Q: Which surface does the binder cover? The target is an HxlR-type helix-turn-helix domain protein from Eubacteriales, and the binder is an 88-residue minibinder.

Target: MKPQTTMTEGFKLIHDIFRLRWIPEIISTIGEGYHGYNEILSQIDFLSNTELNRKLKVLLERNVIDKKESEGYYLNEFGEDLHHIFKHFSDMSDKYLT

Starting binder: PPEPLTEEEVEALYASFFELVFITVKFYKTMSRELRRATDRLFDIYDEAMRAAEAGDEEGYTRAARRFLREFRRFLRDFREERARQAQ

Co-folded model of the target and the binder:
Amino acid sequence: MKPQTTMTEGFKLIHDIFRLRWIPEIISTIGEGYHGYNEILSQIDFLSNTELNRKLKVLLERNVIDKKESEGYYLNEFGEDLHHIFKHFSDMSDKYLT
Amino acid sequence: PPEPLTEEEVEALYASFFELVFITVKFYKTMSRELRRATDRLFDIYDEAMRAAEAGDEEGYTRAARRFLREFRRFLRDFREERARQAQ
């Protein structure tokens, strides 16, 4: 009946996170070593305070990042994997599609 | 009512959306105002399609998905032309 559900669910997991506006940029910025709220905001042109607050809350709820008291936001293991997947696609696109 | 999306169209929808995400993350800052507006519209259309799917609105999903695919093709052409111009 539905033997491919686990493969579809894995894709859905990634899709449901990356479809959210600004989420890939926020993940990448944190993965590049910007952990403070103001640091993240300053690195992403056109991102508002309202959007950043909302999206950080989503990332915490989805268990993509952790907040470390007095240090800021860090990618957890899942967040690091998402960042790696995205960077890998970026590298492949540069090599094979241009 | 429109025919449902084919499997090929569904695959194109997801592939095109991830390509949009990739382009946006890498190039949104340096796009023209017109391309940034087109990018924002594409995200809105995609969100419309996903909300329709979640609501069980098959007709709304099909229309929004096909609109996304058409608008994305136009966007991609315009983006490539702008990138070529900026590389000169």
């Amino acid at each position: 009946m539905k033997p491919q559900t686990t493969m579809t669910e894995g894709f859905k997991l990634i899709h449901d996170i990356f479809r959210l506006r600004w989420i890939p940029e926020i993940i990448s910025t944190i993965g590049e070593g910007y952990h403070g709220y103001n640091e993240i905001l300053s690195q992403i042109d056109f991102l508002s305070n309202t959007e950043l607050n909302r999206k950080l809350k989503v990332l915490l709820e989805r268990n993509v990042i952790d907040k470390k008291e007095s240090e800021g936001y860090y990618l957890n293991e899942f967040g690091e994997d998402l960042h790696h997947i995205f960077k890998h696609f970026s590298d492949m696109s540069d090599k094979y599609l241009t | 009512p429109p025919e449902p999306l084919t499997e090929e169209e569904v695959e194109a929808l997801y592939a095109s959306f991830f390509e949009l995400v990739f382009i946006t993350v890498k190039f949104y800052k340096t796009m023209s105002r017109e391309l940034r507006r087109a990018t924002d519209r594409l995200f809105d259309i995609y969100d419309e399609a996903m909300r329709a799917a979640e609501a069980g609105d098959e007709e709304g999903y099909t229309r929004a998905a096909r609109r996304f695919l058409r608008e994305f093709r136009r966007f991609l052409r315009d983006f490539r032309e702008e990138r070529a111009r900026q590389a000169q």

A: Its first two helices cover the target's Phe11 to Glu25 stretch, the Asp45–Phe46 loop and the helix from Phe86 to Asp94. Every structure and effect here is a computational prediction, with no laboratory measurement behind it. Each variant is compared with the template, the best design so far.

Q: Binder Phe17, in helix 1, rests against target Arg19, and Arg36, in helix 2, against target Phe46. Could F17G+R36K boost predicted binding?

A: No, it likely reduces it sharply, and no reliable bound arrangement emerges. Glycine removes a side chain and can loosen a helix, but either mutation could be responsible.

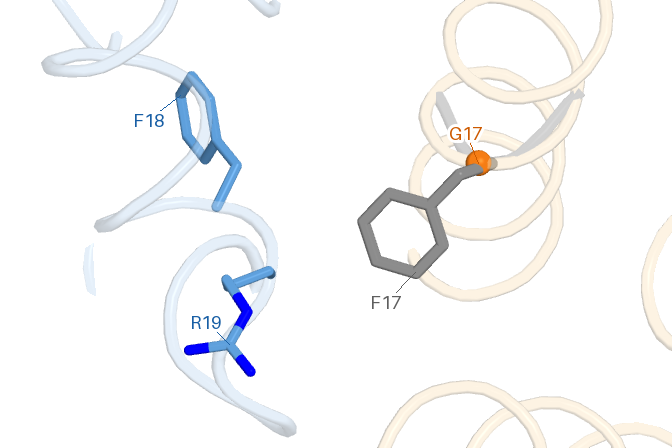
F17G laid onto the earlier design's pose near target Phe18 and Arg19, with the old side chain gray, the new one orange and target residues blue. Throughout, dashed lines are the polar contacts of just the one model drawn; the text goes by what most predictions agree on, which may be fewer bonds.

Q: Binder Tyr46, in helix 2, touches and hydrogen-bonds to target His15. Is predicted binding stronger or weaker with Y46W?

A: Much weaker. Tryptophan keeps both interactions, and binder Phe17 now reaches His15 too, so the contacts don't explain the loss.

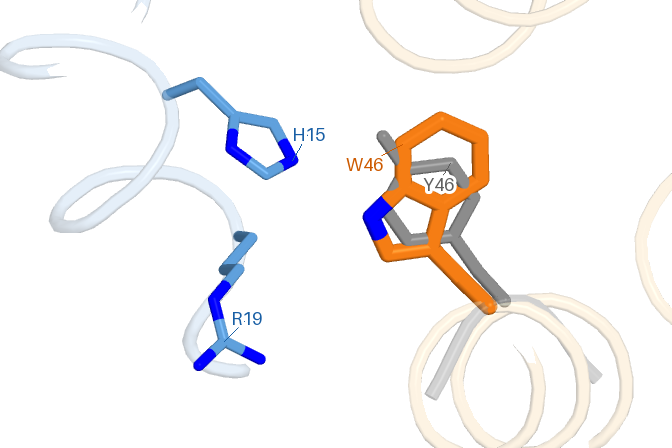
Y46W with target His15 and Arg19.

Q: Binder Val25, in helix 1, touches target Glu25 and Phe86. Is V25F predicted to strengthen or weaken binding?

A: To strengthen it, so this becomes the template. The ring keeps those neighbors and adds target Pro24 and Ser28, probably filling space that valine leaves open.

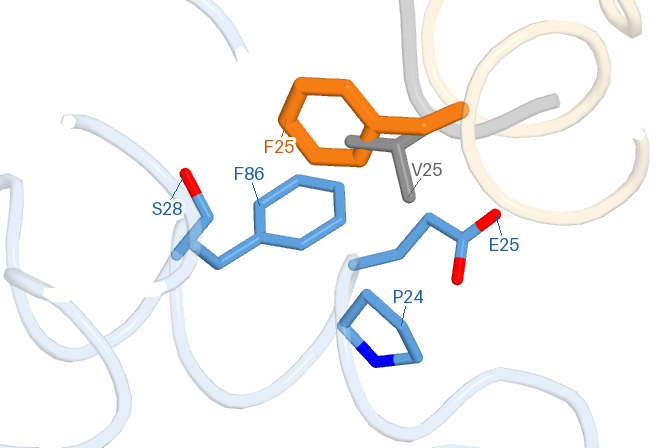
V25F with target Pro24, Glu25, Ser28 and Phe86.

Q: Binder Leu5 sits in a loop, without lasting target contact. Is L5F a stronger binder than the template?

A: No, it is predicted to be equivalent. Phenylalanine also fails to settle against the target, so its extra surface presumably goes unused.

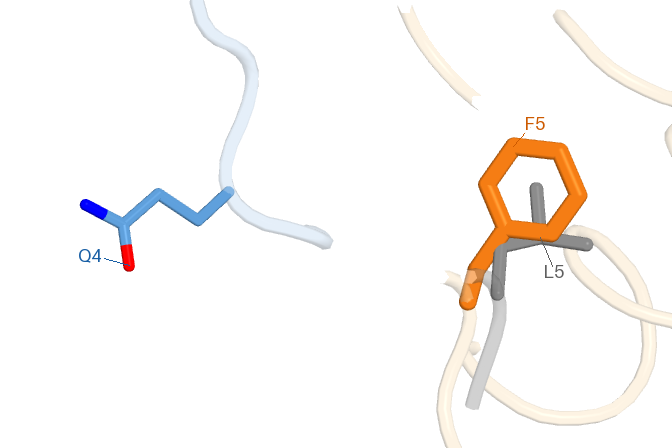
L5F with target Gln4.

Q: Binder Phe25 contacts target Pro24, Glu25, Ser28 and Phe86, while Met50, in helix 2, lies against target His15 and Arg19. Does predicted binding drop with F25H+M50H?

A: Yes, it drops. Binder His25 lets go of Pro24 and Ser28. His50 hydrogen-bonds to Arg19 but leaves His15, and binder Glu54 loses a salt bridge to Arg19. Smaller or more polar side chains may cover these patches less well, though the two effects can't be separated.

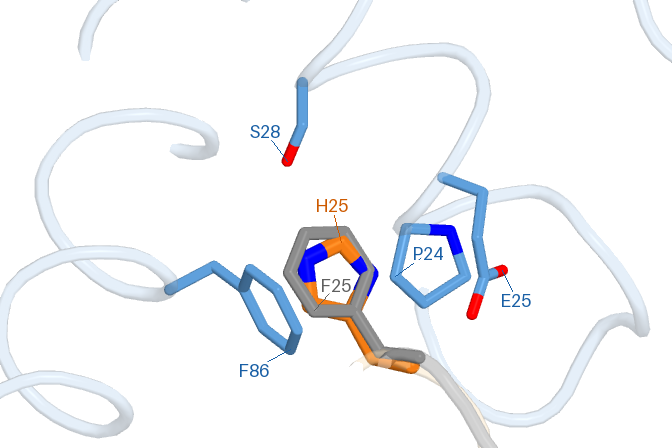
F25H with target Pro24, Glu25, Ser28 and Phe86.

Q: In binder helix 2, Asp40 forms a salt bridge with target Arg21, and Ala53 has no stable contact. How would you characterize D40R+A53K?

A: Very unfavorable in the prediction, with no dependable placement of the binder. Arginine facing Arg21 could turn attraction into repulsion, although the added lysine may contribute.

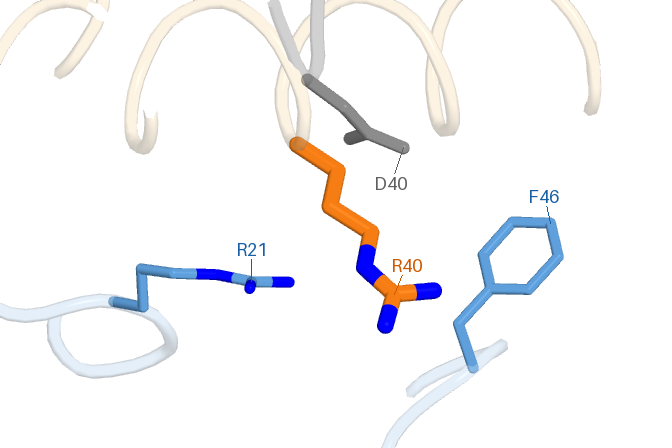
D40R with target Arg21 and Phe46.

Q: Binder Phe43, in helix 2, leans on target Arg21. Could F43Y improve binding?

A: No, binding likely stays level. Tyrosine offers Arg21 a similar aromatic face, while binder Lys29 stops packing against target Asp45. The template keeps phenylalanine.

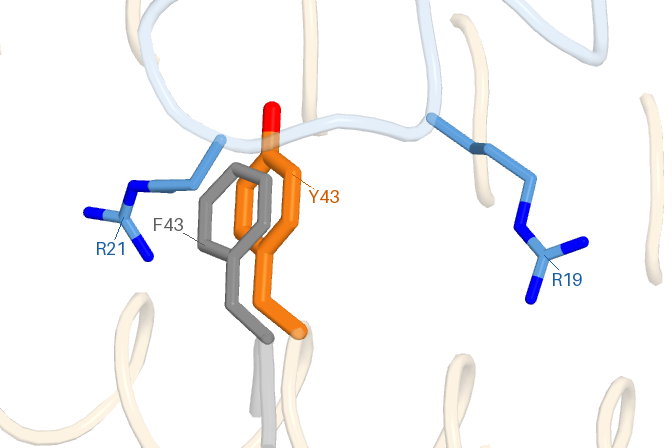
F43Y with target Arg19 and Arg21.

Q: In helix 1, binder Phe18 nestles against the target's Phe11, His15 and Phe18, while Thr24 grazes target Arg21 and Glu25. Is F18M+T24N expected to be stronger or weaker?

A: Weaker. Methionine retains only Phe11, while asparagine hydrogen-bonds to Arg21 and Glu25. Lost aromatic packing may outweigh those bonds, but the pair doesn't isolate it.

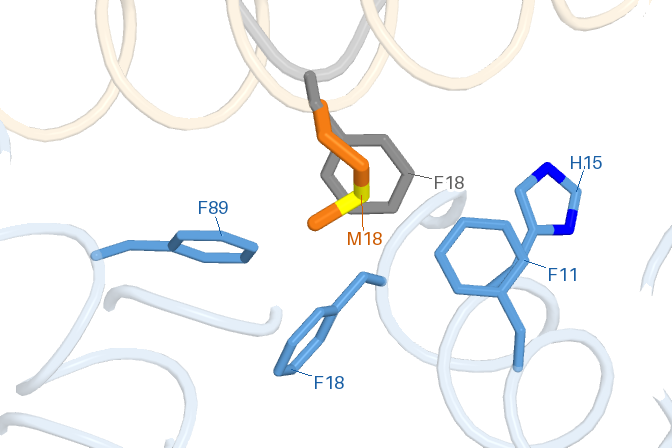
F18M with target Phe11, His15, Phe18 and Phe89.

Q: Starting from that same binder Phe18 among the target's rings, is F18K predicted to strengthen or weaken binding?

A: To weaken it greatly, leaving no trustworthy model of the complex. Burying a charge in this largely nonpolar patch is probably costly.

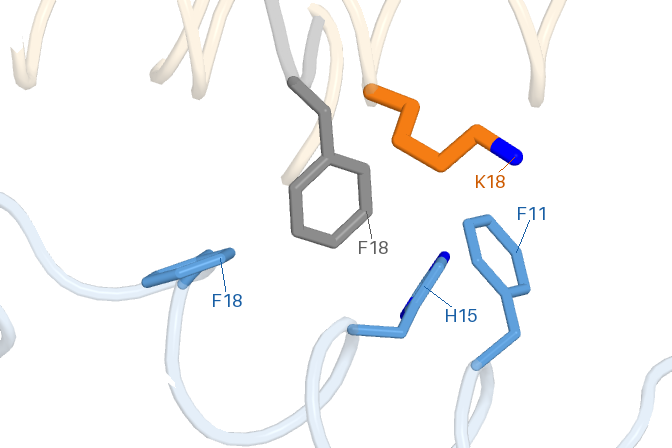
F18K with target Phe11, His15 and Phe18.

Q: In binder helix 1, Glu11 makes no lasting contact and Phe17 rests on target Arg19. Is E11Y+F17I stronger than the template?

A: Yes, far stronger by prediction, and it becomes the template. Tyr11 has no stable target contact, Ile17 still meets Arg19, and binder Phe18 gains target Ile14. Meanwhile, binder Asp40 and Glu54 lose their salt bridges to Arg21 and Arg19, and Met50 leaves His15. The smaller isoleucine may let the helix settle better, but neither mutation can be credited alone.

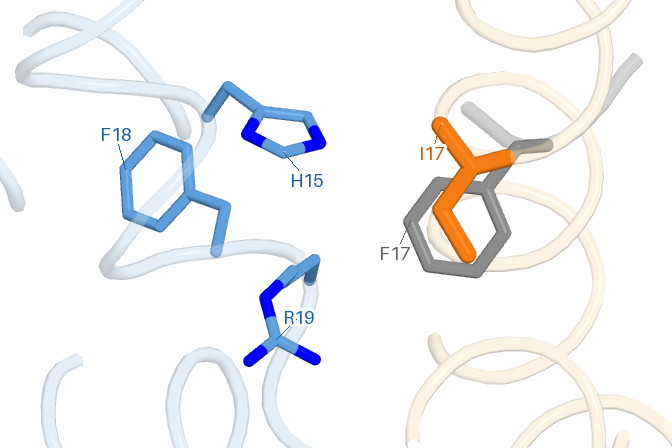
F17I with target His15, Phe18 and Arg19.

Q: Binder Phe18 now touches target Phe11, Ile14, His15 and Phe18. Does computed binding drop with F18I?

A: Yes. Isoleucine holds only Phe11, and binder Tyr14 loses His15, although binder Tyr61 gains target Pro3. As with methionine, being nonpolar seems insufficient: the patch appears to need a broad ring.

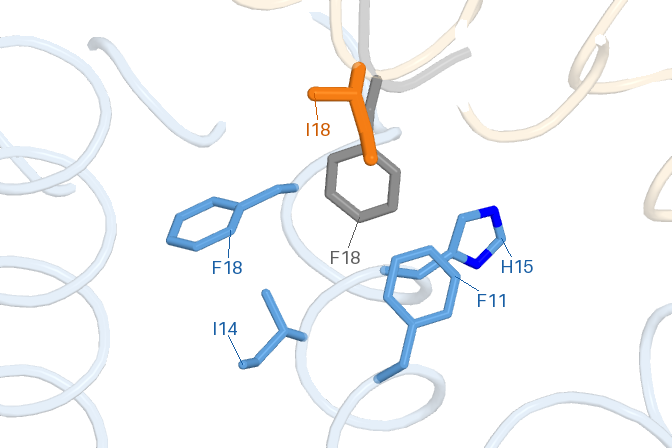
F18I with target Phe11, Ile14, His15 and Phe18.

Q: Binder Phe22, in helix 1, lies against target Phe89 and Ser90, and Asp47, in helix 2, pairs with target Arg19. What is the effect of F22Y+D47E?

A: Unfavorable: predicted binding suffers. Yet tyrosine adds target Ser93 and a hydrogen bond to Asp94, glutamate keeps the salt bridge, and binder Phe18 gains Phe89. These contacts don't account for the decline.

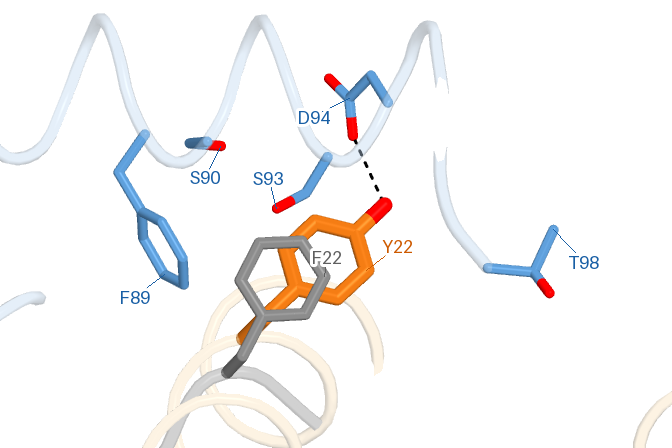
F22Y with target Phe89, Ser90, Ser93, Asp94 and Thr98.

Q: Binder Thr24 only brushes target Arg21 and Glu25. Could T24S boost binding?

A: No, it likely stays level. Serine hydrogen-bonds to Arg21, and binder Asp40 regains its salt bridge there. Such polar bonds may gain little over bonds to water.

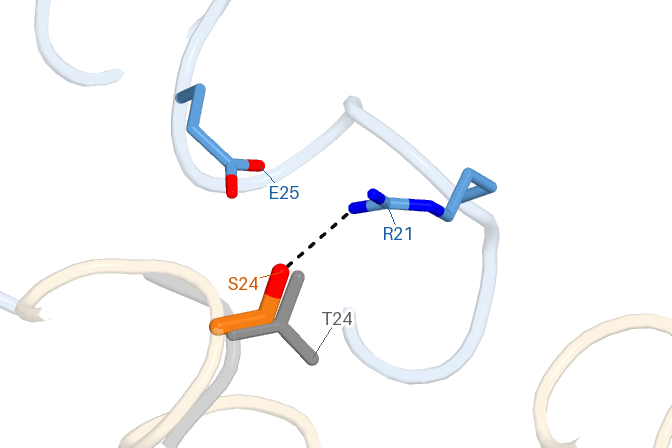
T24S with target Arg21 and Glu25.

Q: Binder Ile17 sits against target Arg19. Is I17M modeled as stronger or weaker?

A: Neither; about equal. Methionine keeps that contact, suggesting that either medium-sized nonpolar side chain will serve.

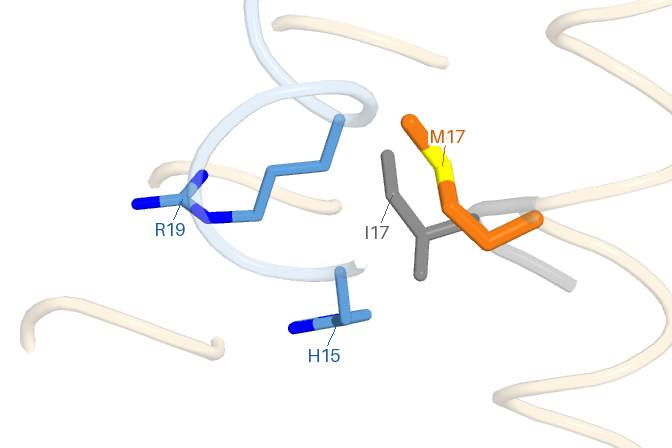
I17M with target His15 and Arg19.

Q: Binder Arg36 touches target Phe46, and Met50 touches target Arg19. Is R36I+M50W predicted to strengthen or weaken binding?

A: To weaken it greatly. Isoleucine keeps Phe46, and tryptophan spreads over target Pro3, Gln4, His15 and Arg19, but the binder shifts. Its Tyr14 trades Phe11 and His15 for Pro3, Ile17 leaves Arg19, and Val21 gains target Phe18. Tryptophan's bulk may push it out of place, though R36I could share the blame.

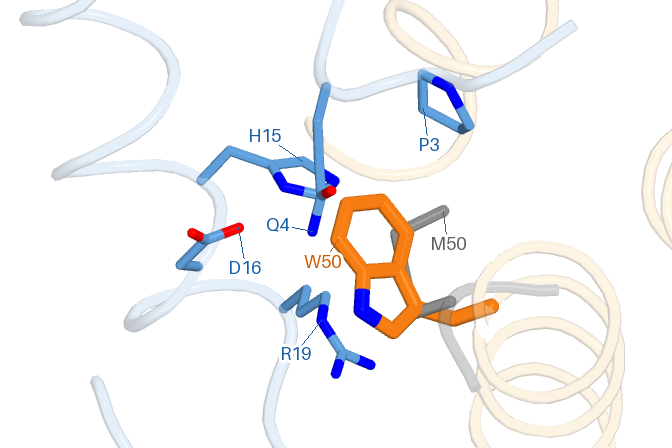
M50W with target Pro3, Gln4, His15, Asp16 and Arg19.

Q: Binder Lys29, in helix 1, touches target Asp45 and forms a salt bridge with it, while Phe43 leans on target Arg21. Is K29P+F43Y stronger than the template?

A: Yes, it is predicted to be stronger and is carried forward. Proline touches Asp45 without the salt bridge, and tyrosine stays on Arg21. F43Y alone was neutral in an earlier template, which points tentatively to proline. It might stiffen the end of the helix, but the contacts show no clear cause.

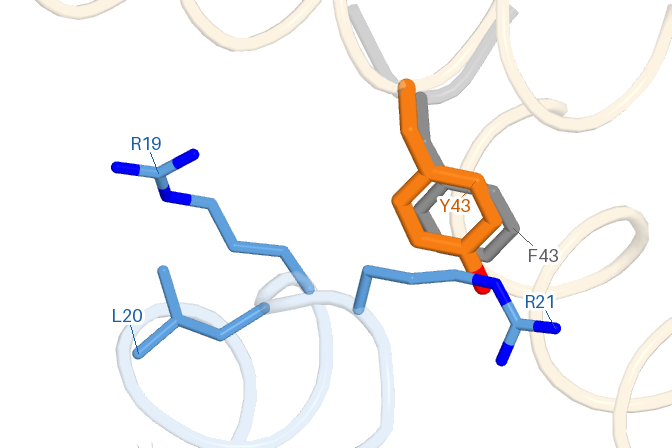
F43Y with target Arg19, Leu20 and Arg21.

Q: Binder Asp40 now just skims target Arg21, and Ala53 shares a backbone hydrogen bond with target Met1. Does predicted binding drop with D40N+A53S?

A: No, it holds steady. Asparagine also skims Arg21, serine loses the Met1 contact, and binder Tyr43 gains target Leu20. Neither the negative charge nor that backbone bond appears essential here.

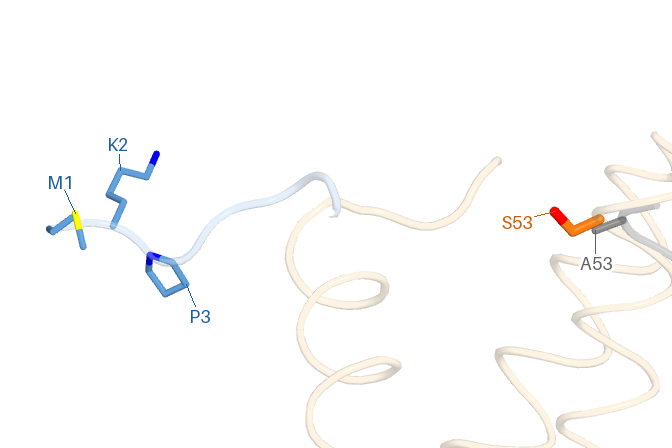
A53S with target Met1, Lys2 and Pro3.

Q: Which design comes out best overall?

A: The one carrying E11Y+F17I+V25F+K29P+F43Y. It has a confidently modeled interface and is predicted to bind far better than the start.

Final binder: PPEPLTEEEVYALYASIFELVFITFKFYPTMSRELRRATDRLYDIYDEAMRAAEAGDEEGYTRAARRFLREFRRFLRDFREERARQAQ

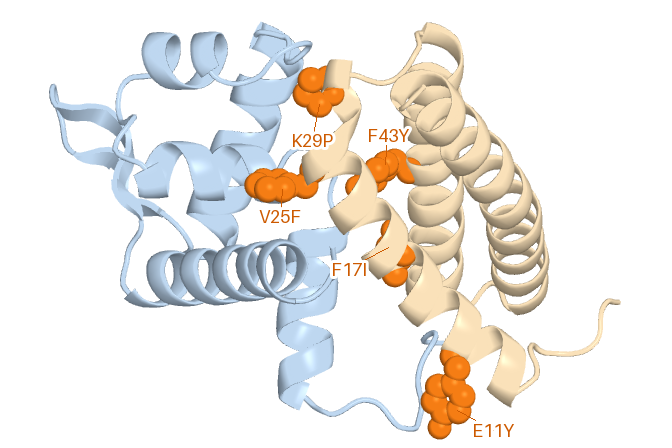
The whole final complex, with the target pale blue, the binder pale orange and side chains that differ from the start as orange spheres.

Q: What does this target want from a binder?

A: The predictions favor well-fitted aromatic and nonpolar packing along helix 1. Phenylalanine at binder position 18 covers target Phe11, Ile14 and His15, and phenylalanine at 25 spans target Pro24, Glu25, Ser28 and Phe86. Isoleucine or methionine suits position 17, against target Arg19. Proline at 29 and tyrosine at 11 belong to improved variants, though neither is tested alone.

Binder Tyr14, Val21, Phe22 and Tyr28 extend the packing, and Lys26 pairs with target Asp94. In helix 2, the predictions favor tyrosine at 46 for target His15 and accept phenylalanine or tyrosine at 43 for target Arg21. The best design also keeps binder Asp47 and Met50 beside Arg19, and Arg36 on target Phe46.

They disfavor lysine or isoleucine at 18 and tryptophan at 46. With less certainty, because the evidence comes from paired mutations, they also warn against glycine at 17, methionine at 18, histidine at 25, a positive charge at 40 and tryptophan at 50. Extra hydrogen bonds or contacts alone are no guarantee of better predicted binding.